# Fitting a nanobody to a FeoA-like domain

How does a binder cover a patch of greasy side chains without stranding the polar groups among them? Burying hydrocarbon is usually favorable, but a backbone group or charge that loses its water needs a new partner. That is the problem posed by this site on a ferrous iron transporter FeoA-like domain-containing protein from Spirochaetota, where strands, loops and a stretch of helix meet.

The target sequence: MELTAIDKGKKAVVLRIEGGKKYREKLMNLGIIPGVPVRVIRRASRNPMLLTVMDRQVILGHDIAEKIIVNQLPRCEVFA

The starting nanobody: EVQLVESGGGLVQAGGSLRLSCVASGITISDHVMAWYRQPPGNERDWVATILGDRTFYADSVKGRFTVSRDNAKNTLYLQMNSLEPEDTATYYCWDVTTDIWGQGTLVTVSS

Co-folded model of the target and the binder:
């Protein structure tokens, strides 16, 4: 699902970044990396999204946030 | 089918070291994004490290103490854990981020 679909206060994990290599490198410098968890501090409708990544706050435009594909971390039963 | 099998966990005293292994089958690990996560008893699963191509990334709590690496000939991902603390006690999981497949976990217990 897109990062923009994650509710305020929820955690997700980055699976991939769409939109090309140069775009991916910019986001990786902000700590947005496949396999890394993010937490949504404030969802944006028309304003930028606010996240926590690696205990740092990151601001993303809505169109950039739409290119970040995420999933929720599995709970303990994923290994049953 | 993709399988990931972790090993190398156990009981170790604070200040000690362990190396975890994650043997992969059904994928070539050098082509995938691989990660280590850990789940402390009674807590949520926490990110430890990610390896993407030649680049490695670490949670602040383990930076300088843990090293992620891989051996392409053995199709194996490693986590070298040094200067272990009781707070490092957890079940450690290998994750193929690219295929979204997890291993079964290996328990690490660090006693004071």
């Amino acid at each position: 699902m897109e990062l923009t679909a994650i509710d305020k206060g929820k955690k997700a994990v980055v699976l991939r970044i769409e939109g090309g290599k140069k775009y991916r490198e910019k986001l990786m410098n902000l700590g947005i990396i496949p396999g890394v968890p993010v937490r949504v501090i404030r969802r944006a409708s028309r304003n930028p999204m606010l996240l926590t990544v690696m205990d740092r706050q990151v601001i993303l435009g809505h169109d950039i946030a739409e290119k970040i594909i995420v999933n929720q971390l599995p709970r303990c039963e994923v290994f049953a | 089918e993709v399988q990931l099998v972790e090993s190398g966990g156990g009981l170790v005293q604070a200040g000690g070291s362990l190396r975890l292994s994650c043997v992969a089958s059904g994928i070539t690990i050098s082509d995938h994004v691989m990660a280590w996560y850990r789940q402390p008893p009674g807590n949520e699963r926490d990110w430890v490290a990610t390896i993407l191509g030649d680049r490695t990334f670490y949670a602040d709590s383990v930076k300088g103490r843990f090293t992620v690496s891989r051996d392409n000939a053995k199709n194996t991902l490693y986590l070298q854990m040094n200067s272990l603390e009781p707070e490092d006690t957890a079940t450690y999981y290998c994750w193929d981020v690219t295929t979204d497949i997890w291993g079964q976990g290996t328990l690490v217990t660090v006693s004071s």

Residues are numbered sequentially along each chain, not by an antibody scheme. All structures and binding outcomes here are computed, and none comes from a measurement.

In the starting model, the nanobody's CDR loops gather around target residues I33, P34 and G35, with CDR2 reaching M28 and CDR3 reaching V13 and L15. Its framework covers target V36, P37, M54, L73 and F79. Each mutant is compared with the parent sequence, meaning the best design up to that point.

## V97T

Binder V97, in CDR3, rests against target L15, P34 and G35. With threonine in its place, predicted affinity decreases, and the mutant has no reliable placement on the target. Threonine keeps valine's shape but trades a methyl for a hydroxyl, which probably suits these nonpolar neighbors poorly.

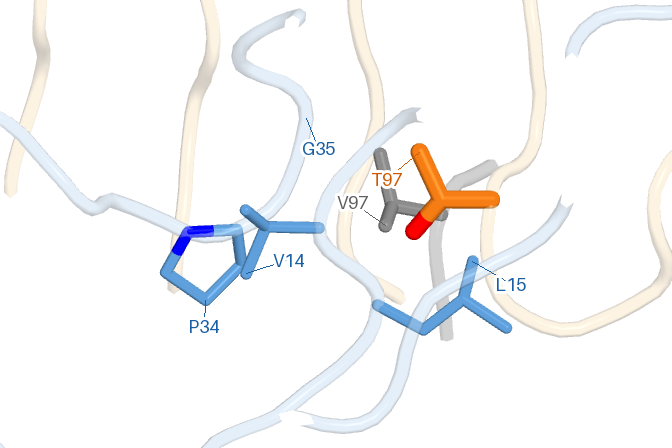
V97T beside target V14, L15, P34 and G35, with the old side chain in gray, the new one in orange and target residues in blue. Here and below, any dashes link polar atoms that lie close in one sampled model; only those that persist from model to model count as bonds in the text.

## F57H

In CDR2, binder F57 lays its ring on target M28 and I33. The change to histidine is computed to be unfavorable. No dependable binding arrangement emerges, so the reason is a guess: a more polar ring may be a poorer partner for methionine and isoleucine.

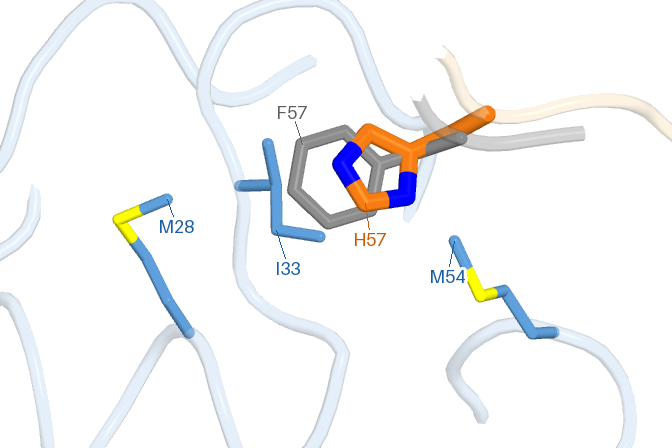
F57H with target M28, I33 and M54.

## T50L

Binder T50, also in CDR2, only grazes the target's I33 to V36 stretch. Leucine offers more hydrocarbon, and the mutant is predicted to bind more weakly. Its position on the target is uncertain. Leucine may crowd the target backbone, and it also gives up threonine's hydroxyl.

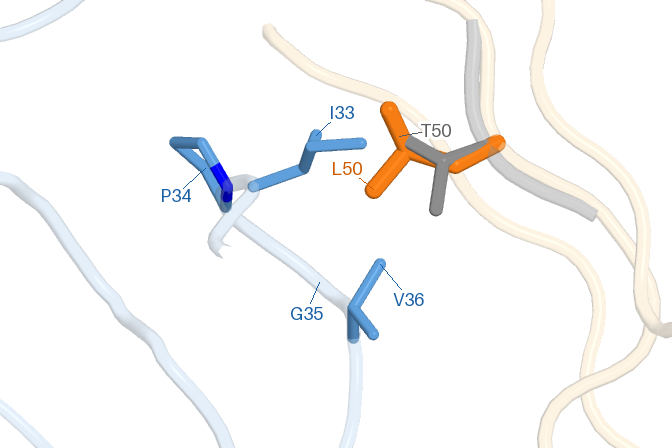
T50L laid onto the parent's pose, with target I33, P34, G35 and V36.

## R55Y

Binder R55 reaches from CDR2 to brush M28 and N29 on the target helix. Tyrosine here is predicted to be harmful, and leaves the model unsure how the proteins meet. Arginine's light contacts do little to explain this, though its flexibility or charge may matter.

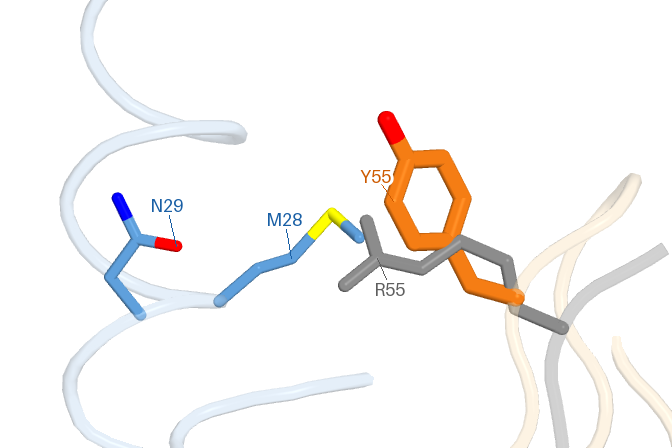
R55Y near target M28 and N29.

## V97F

This change puts a large aromatic ring where binder V97 meets target L15, P34 and G35. The modelled interface deteriorates, with no convincing fit to inspect. Taken with V97T, the result suggests a spot that needs a side chain both nonpolar and small.

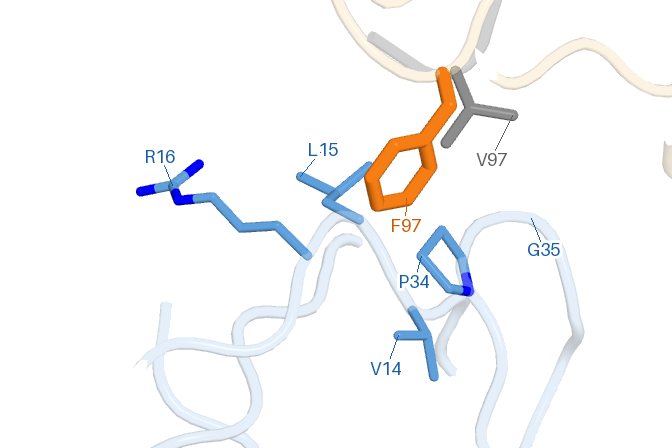
V97F laid onto the parent's pose, with target V14, L15, R16, P34 and G35.

## L52I

Binder L52, in CDR2, leans on target M28. Moving its branch point to make isoleucine is predicted to be harmless, with no clear gain. I52 sits against target P34 instead, apparently trading one nonpolar contact for a comparable one. The parent sequence keeps leucine.

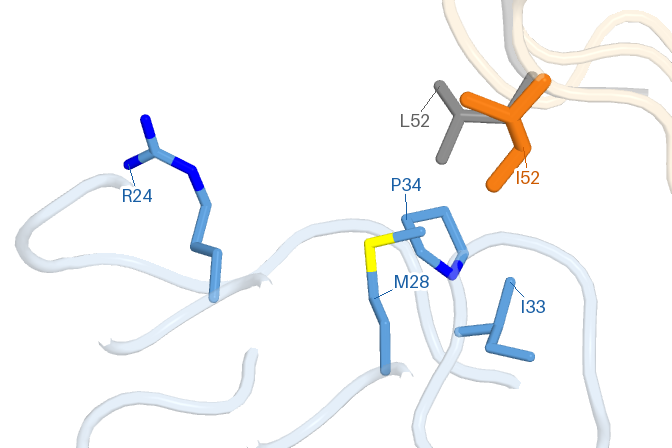
L52I among target R24, M28, I33 and P34.

## R55V

Short, branched valine replaces binder R55, which lightly touches target M28 and N29. Predicted affinity decreases, and the model cannot place the mutant with assurance. Valine and tyrosine differ greatly in size, so their shared loss of a flexible, charged side chain is a plausible cause.

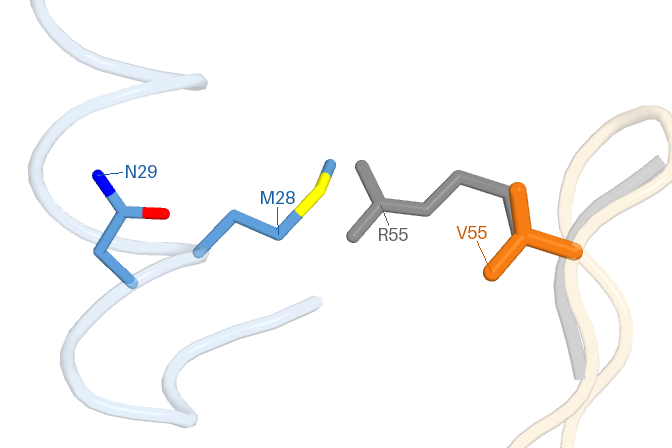
R55V near target M28 and N29.

## T50V

Binder T50 skims target I33 through V36, and valine nearly copies its shape. This mutant is predicted to bind much more weakly, without a trustworthy docked structure. Since size hardly changes, the missing hydroxyl is the likely culprit, a loss that T50L shares.

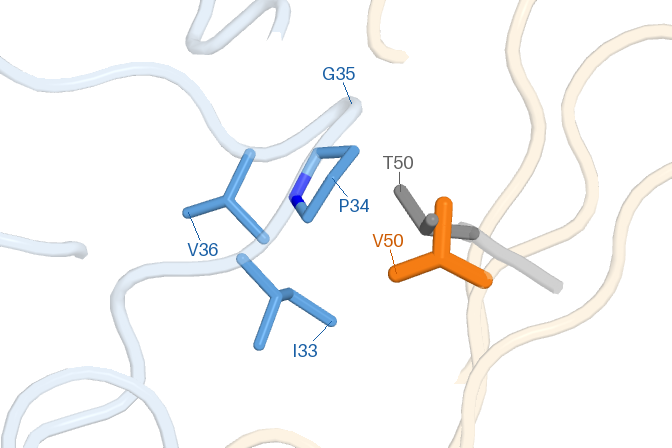
T50V alongside target I33, P34, G35 and V36.

## F57L

Leucine removes the aromatic ring that binder F57 sets against target M28 and I33, while keeping the position greasy. The change is computed to be unfavorable, and the binding geometry is left in doubt. Hydrophobicity alone seems insufficient here, so shape probably counts too.

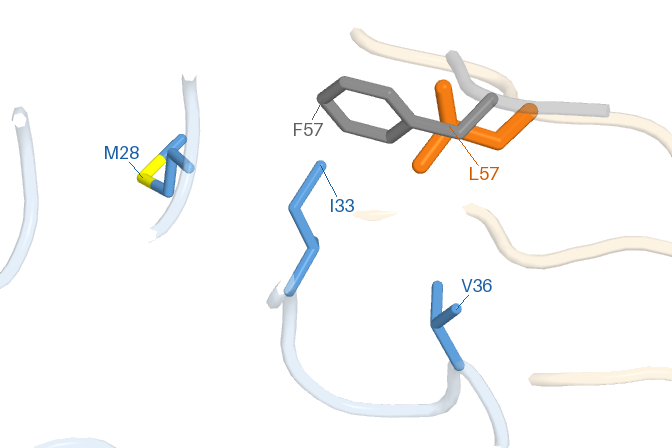
F57L with target M28, I33 and V36.

## V33S

Binder V33, in CDR1, presses on target P34. With the smaller, polar serine, the modelled interface improves, and this mutant becomes the parent sequence.

S33 keeps the contact with P34 and adds a hydrogen bond to its backbone. Binder T50 now hydrogen-bonds to the backbone of target G35 and settles against target I33 and V36. Some contacts go: binder E44 loses a salt bridge to target K11, binder F57 leaves target M28, and binder W95 eases off target G35. The gain probably comes from giving the target backbone polar partners.

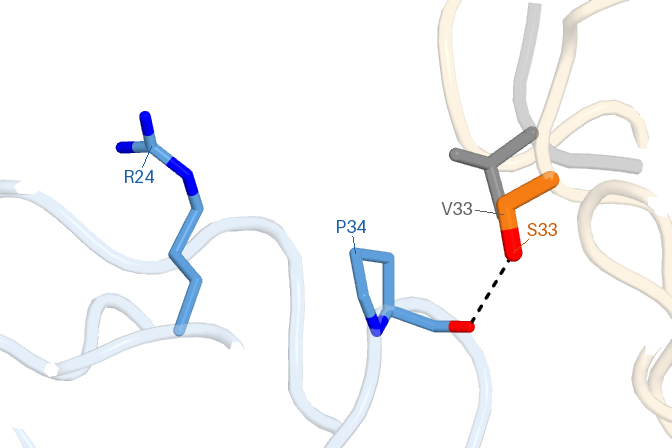
V33S with target R24 and P34.

## F57Y

In the new parent sequence, binder F57 lies on target I33 and M54. Adding a hydroxyl to make tyrosine leaves predicted affinity about the same.

Y57 keeps both contacts, adds target G31 and hydrogen-bonds to the backbone of target M28. Binder L52 also meets M28, and binder R45 meets target F79. These additions bring no clear benefit, perhaps because the new bond only repays the water it displaces. The change is not kept.

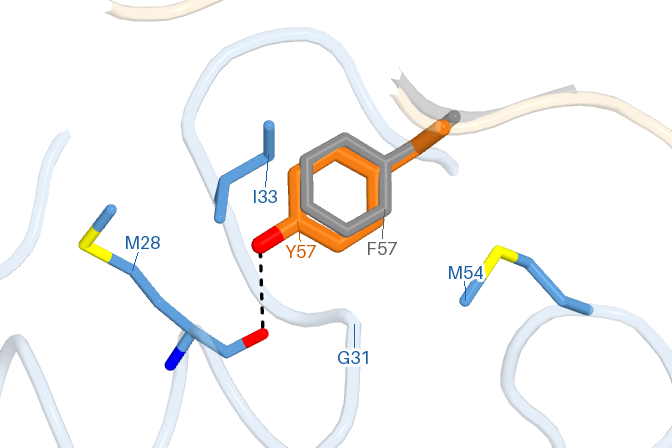
F57Y among target M28, G31, I33 and M54.

## L52I with S33 present

Binder L52 now makes only glancing contact with target M28, I33 and P34. In this background, isoleucine is predicted to be harmful.

I52 again sits against target P34, but the hydrogen bond from binder S33 to that residue disappears. Binder T50 shifts its hydrogen bond from target G35 to P34 and lets go of V36. Contacts from binder F57 to target M28 and binder R45 to target F79 evidently do not compensate. Isoleucine may be disturbing a polar arrangement that did not exist when it was first tried.

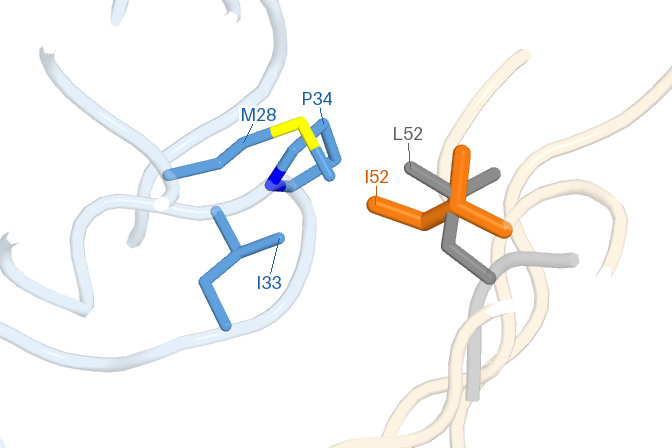
L52I in the S33 background, with target M28, I33 and P34.

## L52G

Glycine removes the side chain of binder L52, which brushes target M28, I33 and P34. The change is computed to be roughly neutral and is not carried forward.

G52 just skims target I33. Binder S33 again loses its hydrogen bond, while binder T50, F57 and R45 gain contacts with target G35, G31 and F79, respectively. Leucine seems to contribute little itself, and losing the S33 bond cannot alone explain the isoleucine result.

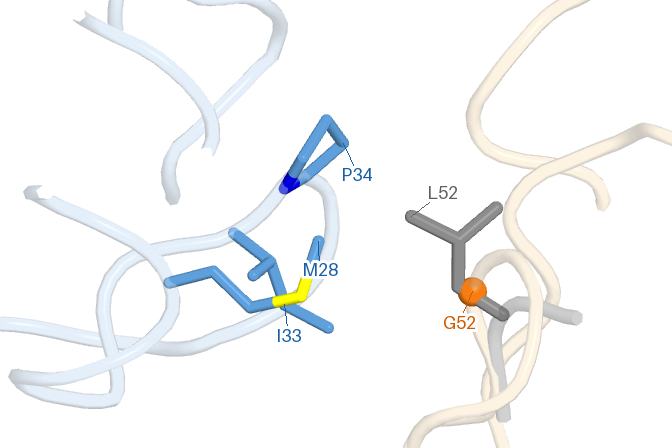
L52G with target M28, I33 and P34.

## F57P

Proline replaces the ring of binder F57, which lies on target I33 and M54, with a compact one tied into the backbone. The mutant is predicted to bind much more tightly and becomes the parent sequence.

P57 touches the same target residues. Binder R55 gains contact with target I33, while binder T50 loses both I33 and its hydrogen bond to target G35. These contacts do not explain so large a gain. Proline may steady CDR2 in a useful shape, which histidine, leucine and tyrosine could not do in the same way.

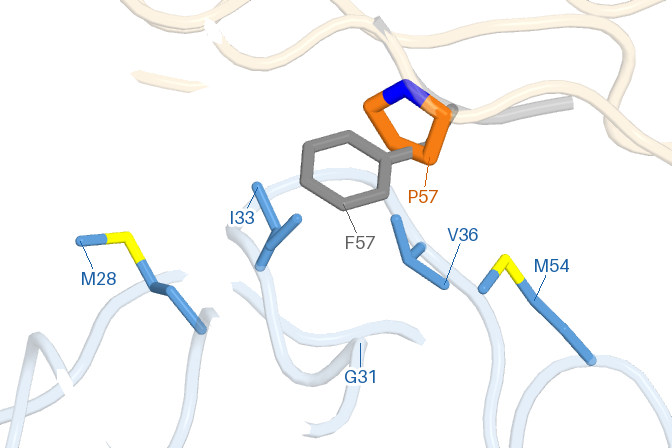
F57P among target M28, G31, I33, V36 and M54.

## A35D

Binder A35, in CDR1, sits at the edge of contact with target G35. With aspartate there, the modelled interface deteriorates sharply, and no credible complex is found. A carboxylate would probably be shielded from water beside target backbone, with no positive partner.

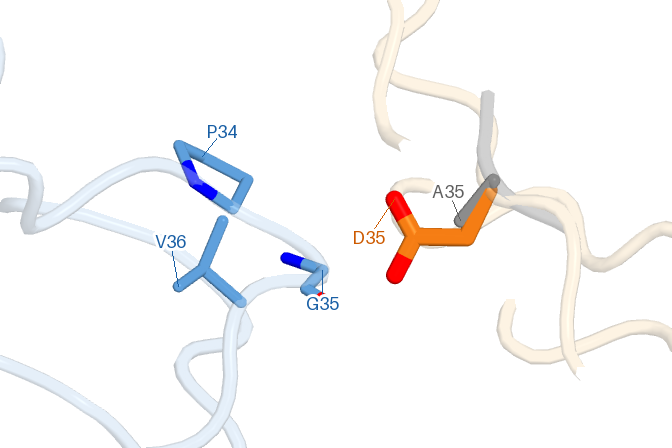
A35D laid onto the parent's pose, with target P34, G35 and V36.

## T50D

Binder T50 now rests on target V36. The change to aspartate is computed to be strongly unfavorable, leaving the mutant's placement unresolved. Polarity alone is apparently not enough. Together with leucine and valine, this suggests a need for a small, uncharged hydroxyl-bearing side chain.

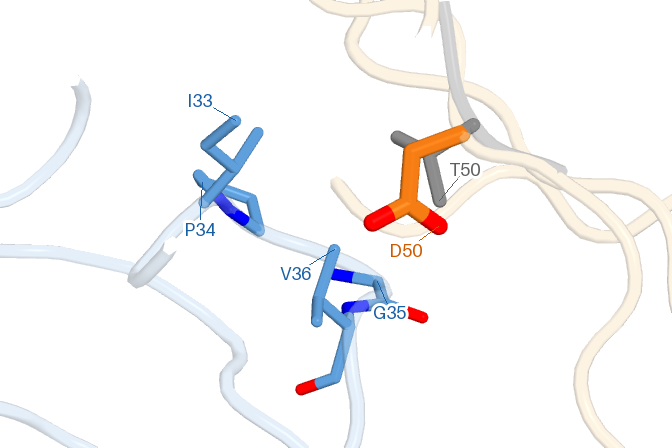
T50D laid onto the parent's pose, with target I33, P34, G35 and V36.

## The resulting design

The best design carries V33S and F57P. It is predicted to bind much more tightly than the starting nanobody, with moderate confidence in the modelled interface.

Its sequence: EVQLVESGGGLVQAGGSLRLSCVASGITISDHSMAWYRQPPGNERDWVATILGDRTPYADSVKGRFTVSRDNAKNTLYLQMNSLEPEDTATYYCWDVTTDIWGQGTLVTVSS

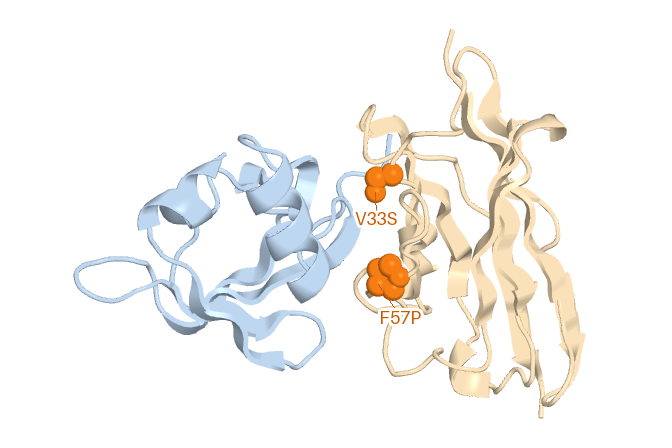
The whole final complex, with the target in pale blue, the binder in pale orange and the side chains changed from the start as orange spheres.

## What this target wants from a binder

The predictions favor small side chains around the target's I33 to V36 stretch. Serine at binder position 33 hydrogen-bonds to the backbone of target P34, and threonine at 50 fits against target V36. Binder position 97 favors compact, nonpolar valine against target L15, P34 and G35.

In CDR2, the models prefer proline at 57, over target I33 and M54, and arginine at 55, which in the final complex lies along target M28 and I33 and hydrogen-bonds to N29. Position 52 can do without a side chain, at least before P57 is introduced.

Binder aromatics supply much of the remaining interface, though none of these is tested. W47 covers target V36, P37 and M54, W95 covers V13, L15 and G35, Y37 hydrogen-bonds to the G35 backbone, and Y93 joins binder R45 on F79. Binder E44 forms a salt bridge with target R75, while binder D60 remains near the like charge of target D55.

The predictions argue against aspartate at binder positions 35 and 50, leucine or valine at 50, added bulk or polarity at 97, tyrosine or valine at 55, histidine or leucine at 57, and isoleucine at 52 alongside S33. Overall, they favor a close, uncharged fit around the target's exposed backbone over simply adding contacts.